Researcher: The target is a K-box domain-containing protein from Pentapetalae.

Target sequence: MEVGTAKPDEQGITATEVWRNEIEDLRRTVEALEAREKHFAGENLSGLGMKELKQLERQLRVGVDRIRSKKRRIIMEQIGYLKKKHKDLQEENNNLQKKLNELQEASTSSMILESDATRLFQRS

Starting binder: MSEEEREEFAEELLEKREQILKIARSTARGIEKRAEKAGGKEAEELRKLAAGVRENARELAEEIDESIRERRRRS

Backbone model:
């Protein structure tokens, strides 16, 4: 049950799913080309019409366009993820800076109070 | 994802790449031979078609090669 059917973790779409989709697209492209090649093998290439030859060129173009479109989508999703990660890291950095400032201010205040107590003691 | 799974995907991509290139080259050669026997405008049209087949196959192989490199880098 957990083998090959479950999504990894809680996140939904994964790198594995993206890669599987690209292989499926290429499989479809190869199948379309092989079907066309089998048609050619049953006929003399010198007897094939220009329309049949143009169809093979189009199948290759369709394959290129499909892969490029999906790669653009994947890249845009990666850009979105990196932008969110950058924002989260900036927020963490800001929070750590605030904590450092608070610790430094507390230490400074303690030293000031000790100095005041020393002065009062000496006046006595 | 394991490195074994990445390599399996890369190997399958390479297999599809080689299948596509084999079919495209065989077809382009056949068209070019037909162009050698044709004359004038038909020969020119056939040469343009063969060049288009080769160009589209080259572009597809380049896209596949990039995909193979990306999958191997994410180890």

Modeller: Every structure and binding outcome here is predicted rather than measured.

Researcher: The first trial is Met1→Tyr/Leu46→Glu on the binder. Met1 touches target Thr16 and Trp19, and Leu46 touches target Met50. Is that affinity-enhancing, affinity-reducing or neutral?

Modeller: Neutral, by prediction, so the starting design remains the parent. Tyr1 hydrogen-bonds to target Thr16 but leaves Trp19, perhaps an even trade, while Glu46 still reaches target Met50.

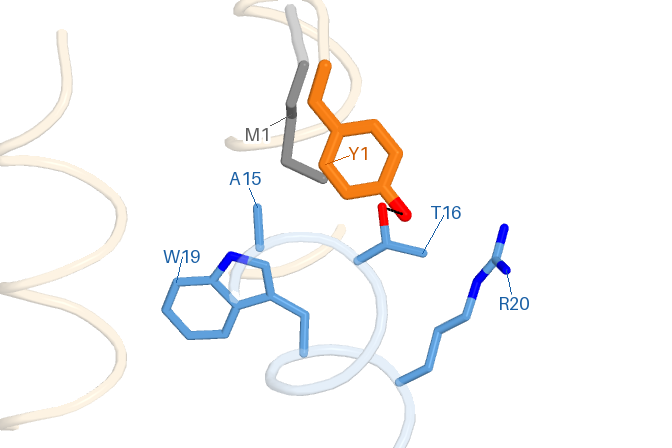
Met1→Tyr near target Thr16 and Trp19, with the old side chain gray, the new one orange and target residues blue. These views use one predicted model apiece and draw its polar contacts as dashes; the discussion ignores those that don't recur across predictions.

Researcher: Binder Asn56 hydrogen-bonds to target Arg61 and the Glu57 backbone, while binder Leu60 and Arg71 touch target Val64 and Trp19, respectively. If the parent acquires Asn56→Glu/Leu60→Phe/Arg71→Glu, which way does binding move?

Modeller: Sharply downward in the prediction, with no reliable pose. Repulsion from target Glu57 or crowding by phenylalanine could contribute.

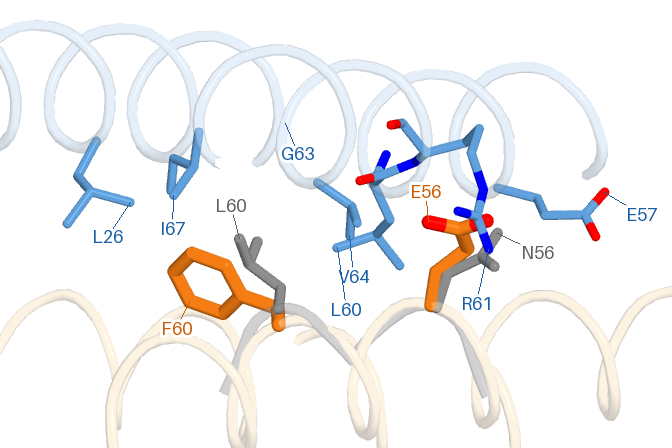
Asn56→Glu/Leu60→Phe overlaid on the parent's pose, near target Glu57, Arg61 and Val64.

Researcher: Binder Arg34 hydrogen-bonds to the target's Leu48 backbone, and binder Ile64 touches target Leu26. Is Arg34→Ile/Ile64→Phe an improvement or a regression?

Modeller: A large predicted regression, leaving the placement uncertain. Isoleucine's side chain cannot make that hydrogen bond, though either substitution could be responsible.

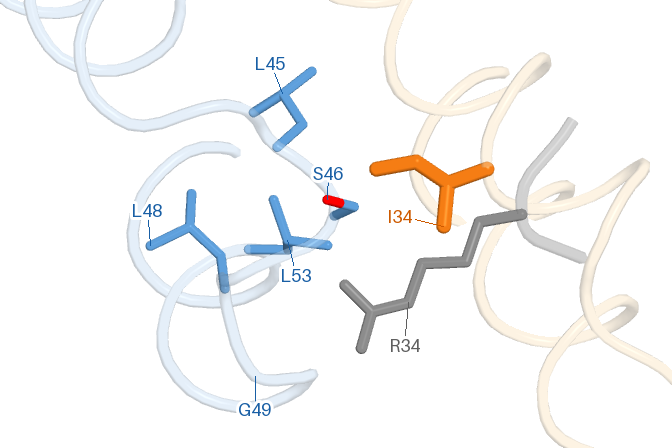
Arg34→Ile near target Leu45 and Leu48.

Researcher: What happens with Arg6→Met/Glu45→Tyr/Leu46→Ile? Binder Arg6 has no stable partner, Glu45 grazes target Met50, and Leu46 rests against it.

Modeller: Predicted binding gets weaker. Met6 brushes target Trp19, and Tyr45 and Ile46 both meet target Met50. These contacts don't explain the decline.

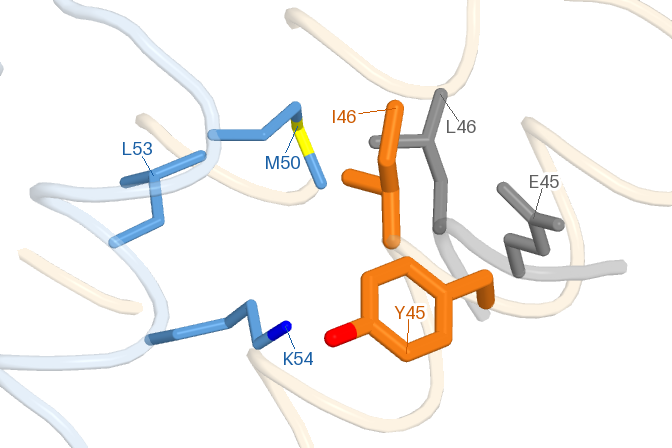
Glu45→Tyr/Leu46→Ile near target Met50, Leu53 and Lys54.

Researcher: How would you categorise Glu12→Ile/Arg34→Ile/Asn56→Ala? Binder Glu12 touches target Ile23 and forms a salt bridge with Arg27; binder Arg34 and Asn56 make the hydrogen bonds already mentioned.

Modeller: Affinity-reducing, as modelled. Ile12 keeps target Ile23, Ile34 meets target Leu45, and Ala56 touches target Leu60 and Arg61. The salt bridge and hydrogen bonds vanish, and nonpolar contact apparently cannot compensate.

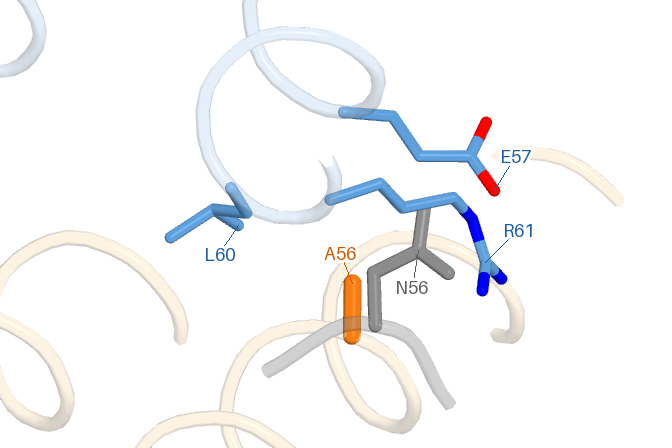
Asn56→Ala near target Glu57, Leu60 and Arg61.

Researcher: Suppose the parent takes Glu12→Trp/Asn56→Glu, replacing the binder's partners for target Arg27 and Arg61. Where does binding go?

Modeller: Far downward, computationally, and no pose is trustworthy. Both variants with binder Glu56 behave this way, consistent with repulsion from target Glu57, but neither isolates it.

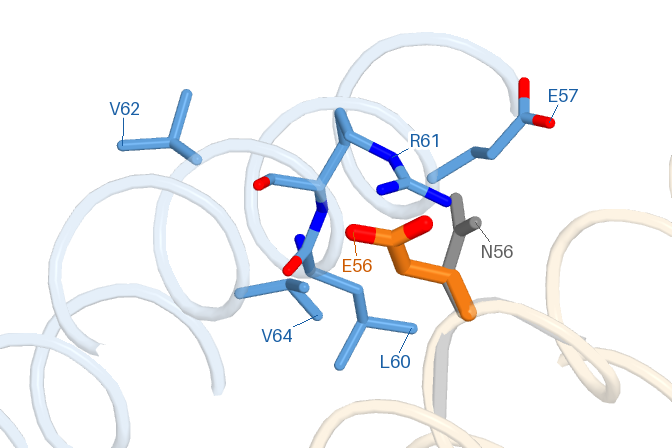
Asn56→Glu overlaid on the parent's pose, near target Glu57 and Arg61.

Researcher: Binder Phe9 touches target Thr16, Trp19 and Ile23; binder Lys16 lies against target Leu26 and the like-charged Arg27. Does Phe9→Ile/Lys16→Phe improve on the parent?

Modeller: It is predicted to regress badly, without a settled pose. A rigid ring may fit poorly where flexible lysine lies, though the change at binder position 9 confounds that reading.

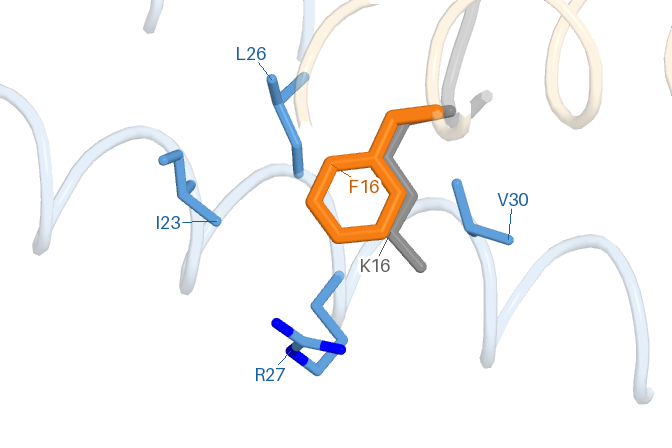
Lys16→Phe near target Leu26, Arg27 and Val30.

Researcher: And if we go with Glu12→Tyr/Lys16→Met, replacing both charged binder residues beside target Arg27?

Modeller: Binding is expected to weaken. Met16 removes the like-charge pairing and adds target Val30, while Tyr12 keeps target Ile23. Losing the salt bridge may outweigh those benefits.

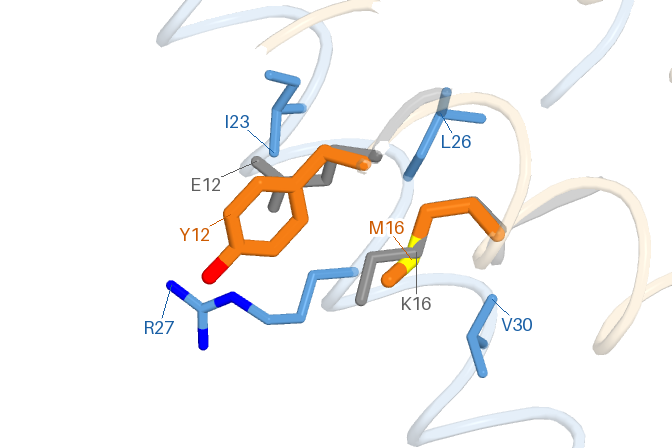
Glu12→Tyr/Lys16→Met near target Ile23, Arg27 and Val30.

Researcher: Which category fits Phe9→Val/Ile31→Leu/Ile64→Glu? Binder Phe9 sits against target Thr16, Trp19 and Ile23, Ile31 against target Leu53, and Ile64 against target Leu26.

Modeller: Strongly affinity-enhancing in the prediction, so this becomes the parent. Val9 keeps target Trp19 and Ile23 and gains Ile74, Leu31 adds target Phe40, and Glu64 forms a salt bridge with target Lys71. Smaller valine may let the helices settle together, but the three substitutions share the credit.

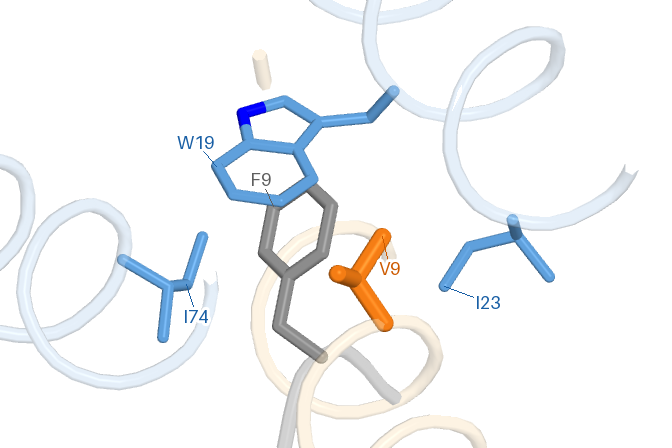
Phe9→Val near target Trp19, Ile23 and Ile74, with the two binders overlaid.

Researcher: Binder Leu49 touches target Leu53, Lys54 and Glu57; binder Leu60 now touches target Val64, Ile67 and Arg68. Which direction would Leu49→Ile/Leu60→Lys take binding?

Modeller: Steeply down, the prediction suggests, with no dependable pose. Lysine would bring charge into a hydrophobic patch beside target Arg68, and isoleucine's branching may also fit poorly.

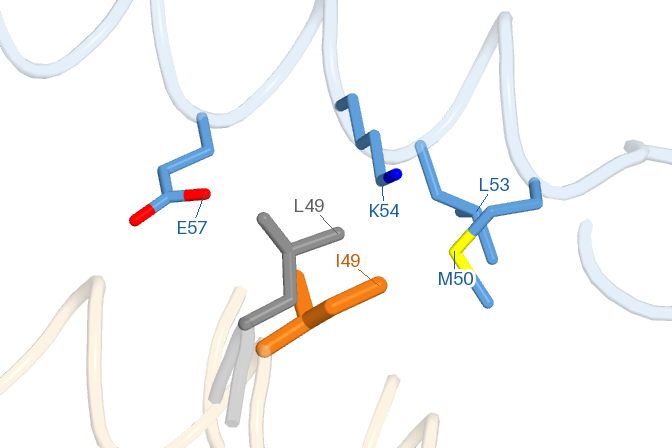
Leu49→Ile near target Leu53, Lys54 and Glu57.

Researcher: Is Val53→Ile/Arg71→Ile a step forward or back? Binder Val53 touches target Glu57 and Leu60, while Arg71 now lacks a consistent partner.

Modeller: A predicted improvement, and the new parent. Ile53 keeps the same neighbours with a slightly larger side chain, and Ile71 reaches target Ile74 and Gln78. Both plausibly bury more nonpolar surface.

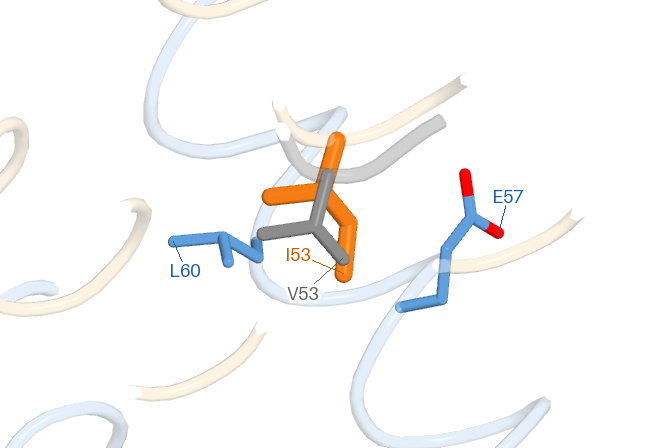
Val53→Ile near target Glu57 and Leu60.

Researcher: What does Lys16→Trp/Leu60→Phe do? Binder Lys16 lies along target Leu26, Arg27 and Val30, and binder Leu60 along target Val64, Ile67 and Arg68.

Modeller: Predicted binding gets much weaker, and the pose becomes uncertain. Every aromatic variant at either position does this, suggesting limited room, although each carries other substitutions.

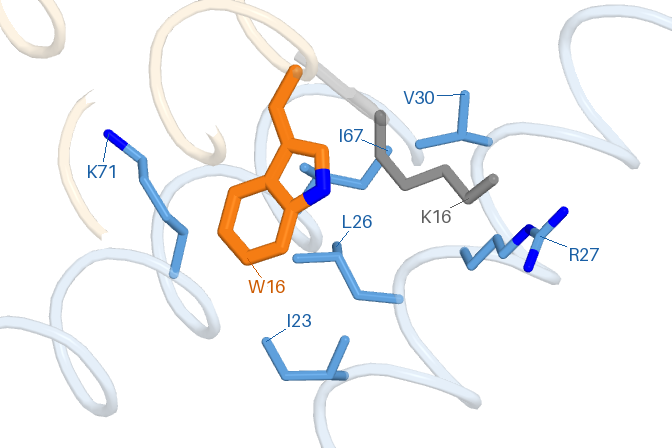
Lys16→Trp near target Leu26, Arg27 and Val30.

Researcher: Binder Ser26 hydrogen-bonds to target Glu37, Glu63 forms salt bridges with target Arg68 and Lys71, and Ile71 touches target Ile74 and Gln78. How do you classify Ser26→Tyr/Glu63→Lys/Ile71→Val?

Modeller: Strongly affinity-reducing, as computed. Tyr26 only skims target Glu37, while Lys63 and Val71 hold no lasting contacts. Reversing the charge beside two positive target residues is a likely contributor.

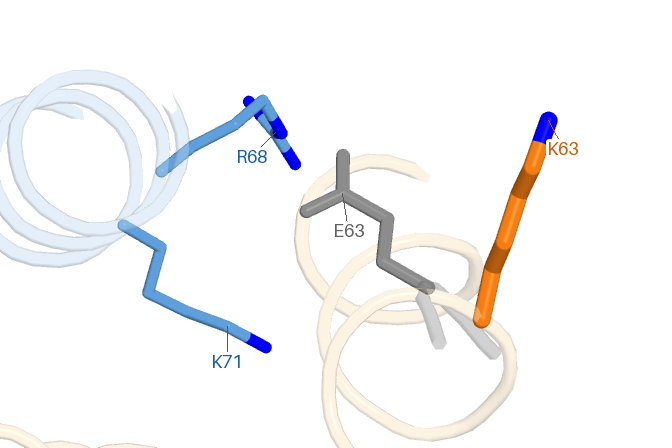
Glu63→Lys near target Arg68 and Lys71.

Researcher: If the parent acquires Lys33→Asn/Leu49→Ala, how does binding shift? Binder Lys33 has no regular partner; Leu49 touches target Leu53, Lys54 and Glu57.

Modeller: Downward, according to the prediction. Neither new residue engages the target consistently. Alanine is probably too short to replace leucine's packing.

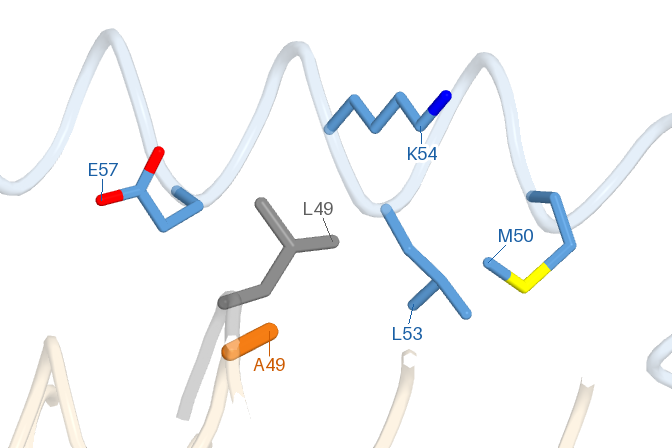
Leu49→Ala near target Leu53, Lys54 and Glu57.

Researcher: Is Leu31→Pro/Leu49→Ile/Glu59→Trp better or worse? Binder Leu31 touches target Phe40 and Leu53, Leu49 has the partners just named, and Glu59 forms a salt bridge with target Arg68.

Modeller: A large predicted regression, with a shifted pose. Pro31 loses target Phe40, Ile49 trades target Glu57 for Met50, and Trp59 touches target Val64 but forfeits the salt bridge. Proline may also distort the binder's first helix.

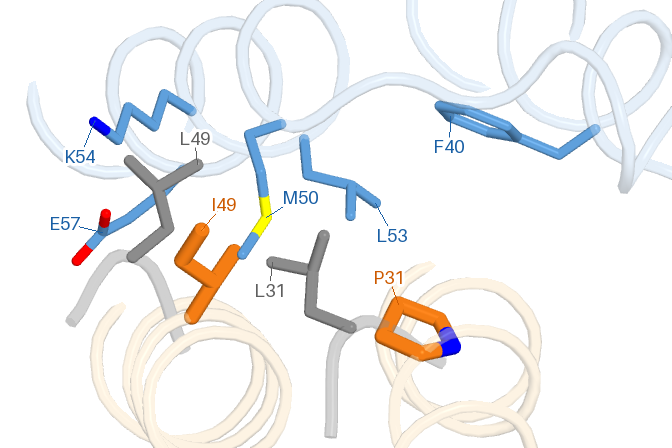
Leu31→Pro/Leu49→Ile near target Phe40, Met50 and Leu53.

Researcher: What happens with Glu3→Gln/Ile68→Val? Binder Glu3 touches target Tyr81, and Ile68 touches target Lys71 and Ile75.

Modeller: Predicted binding is roughly unchanged, so the parent stays. Gln3 hydrogen-bonds to target Gln78, perhaps offsetting the contacts that shorter Val68 loses.

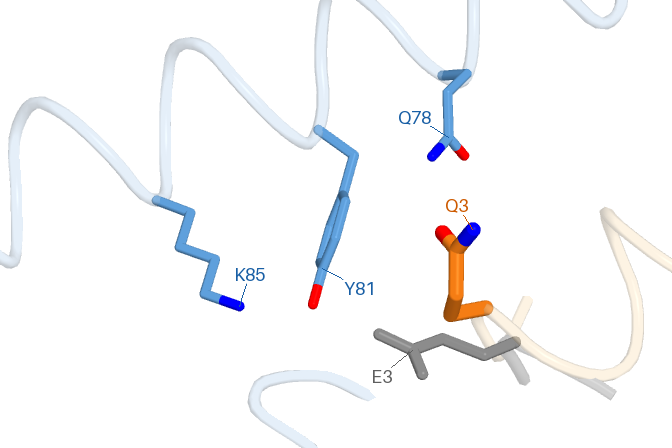
Glu3→Gln near target Gln78 and Tyr81.

Researcher: How would you categorise Glu12→Asn/Leu13→Arg/Leu46→Lys? Binder Glu12 touches target Ile23, Leu13 touches target Ile23, Lys70 and Ile74, and Leu46 touches target Met50.

Modeller: Severely affinity-reducing in the prediction, with no credible pose. Arg13 would put positive charge among hydrophobic residues and near target Lys70, a plausible but unisolated cause.

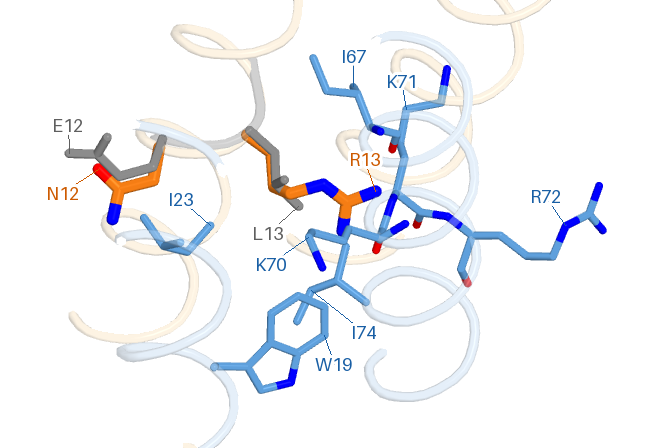
Glu12→Asn/Leu13→Arg overlaid on the parent's pose, near target Ile23, Lys70 and Ile74.

Researcher: Which design is best overall?

Modeller: The one carrying Phe9→Val/Ile31→Leu/Ile64→Glu and Val53→Ile/Arg71→Ile, which is predicted to bind far better than the start.

Final binder: MSEEEREEVAEELLEKREQILKIARSTARGLEKRAEKAGGKEAEELRKLAAGIRENARELAEEEDESIREIRRRS

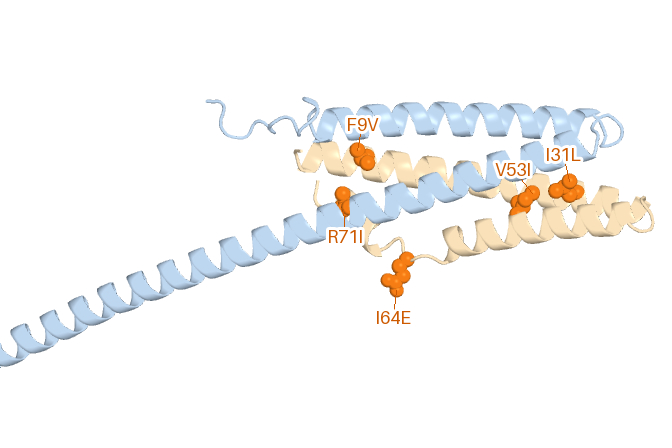
The final complex, with the target pale blue, the binder pale orange and substituted side chains as orange spheres.

Researcher: What does this target want from a binder?

Modeller: The predictions favor aliphatic side chains along its helices. Binder Val9 and Leu13 cover target Ile23 and Ile74, and binder Ile71 also reaches Ile74. Binder Leu31 and Leu49 flank target Leu53, binder Ile20 and Ile53 meet target Leu60, and binder Leu60 covers target Val64 and Ile67.

They also favor acidic residues at binder positions 59, 63 and 64, near target Arg68 and Lys71, although Glu64's salt bridge is absent from the final model. Hydrogen bonders seem to suit binder positions 26, 34 and 56.

Most substitutions come in groups, so the cautions are inferences: avoid aromatics at binder positions 16 and 60, positive charge at 13, 60 and 63, glutamate at 56, alanine at 49 and proline within a helix.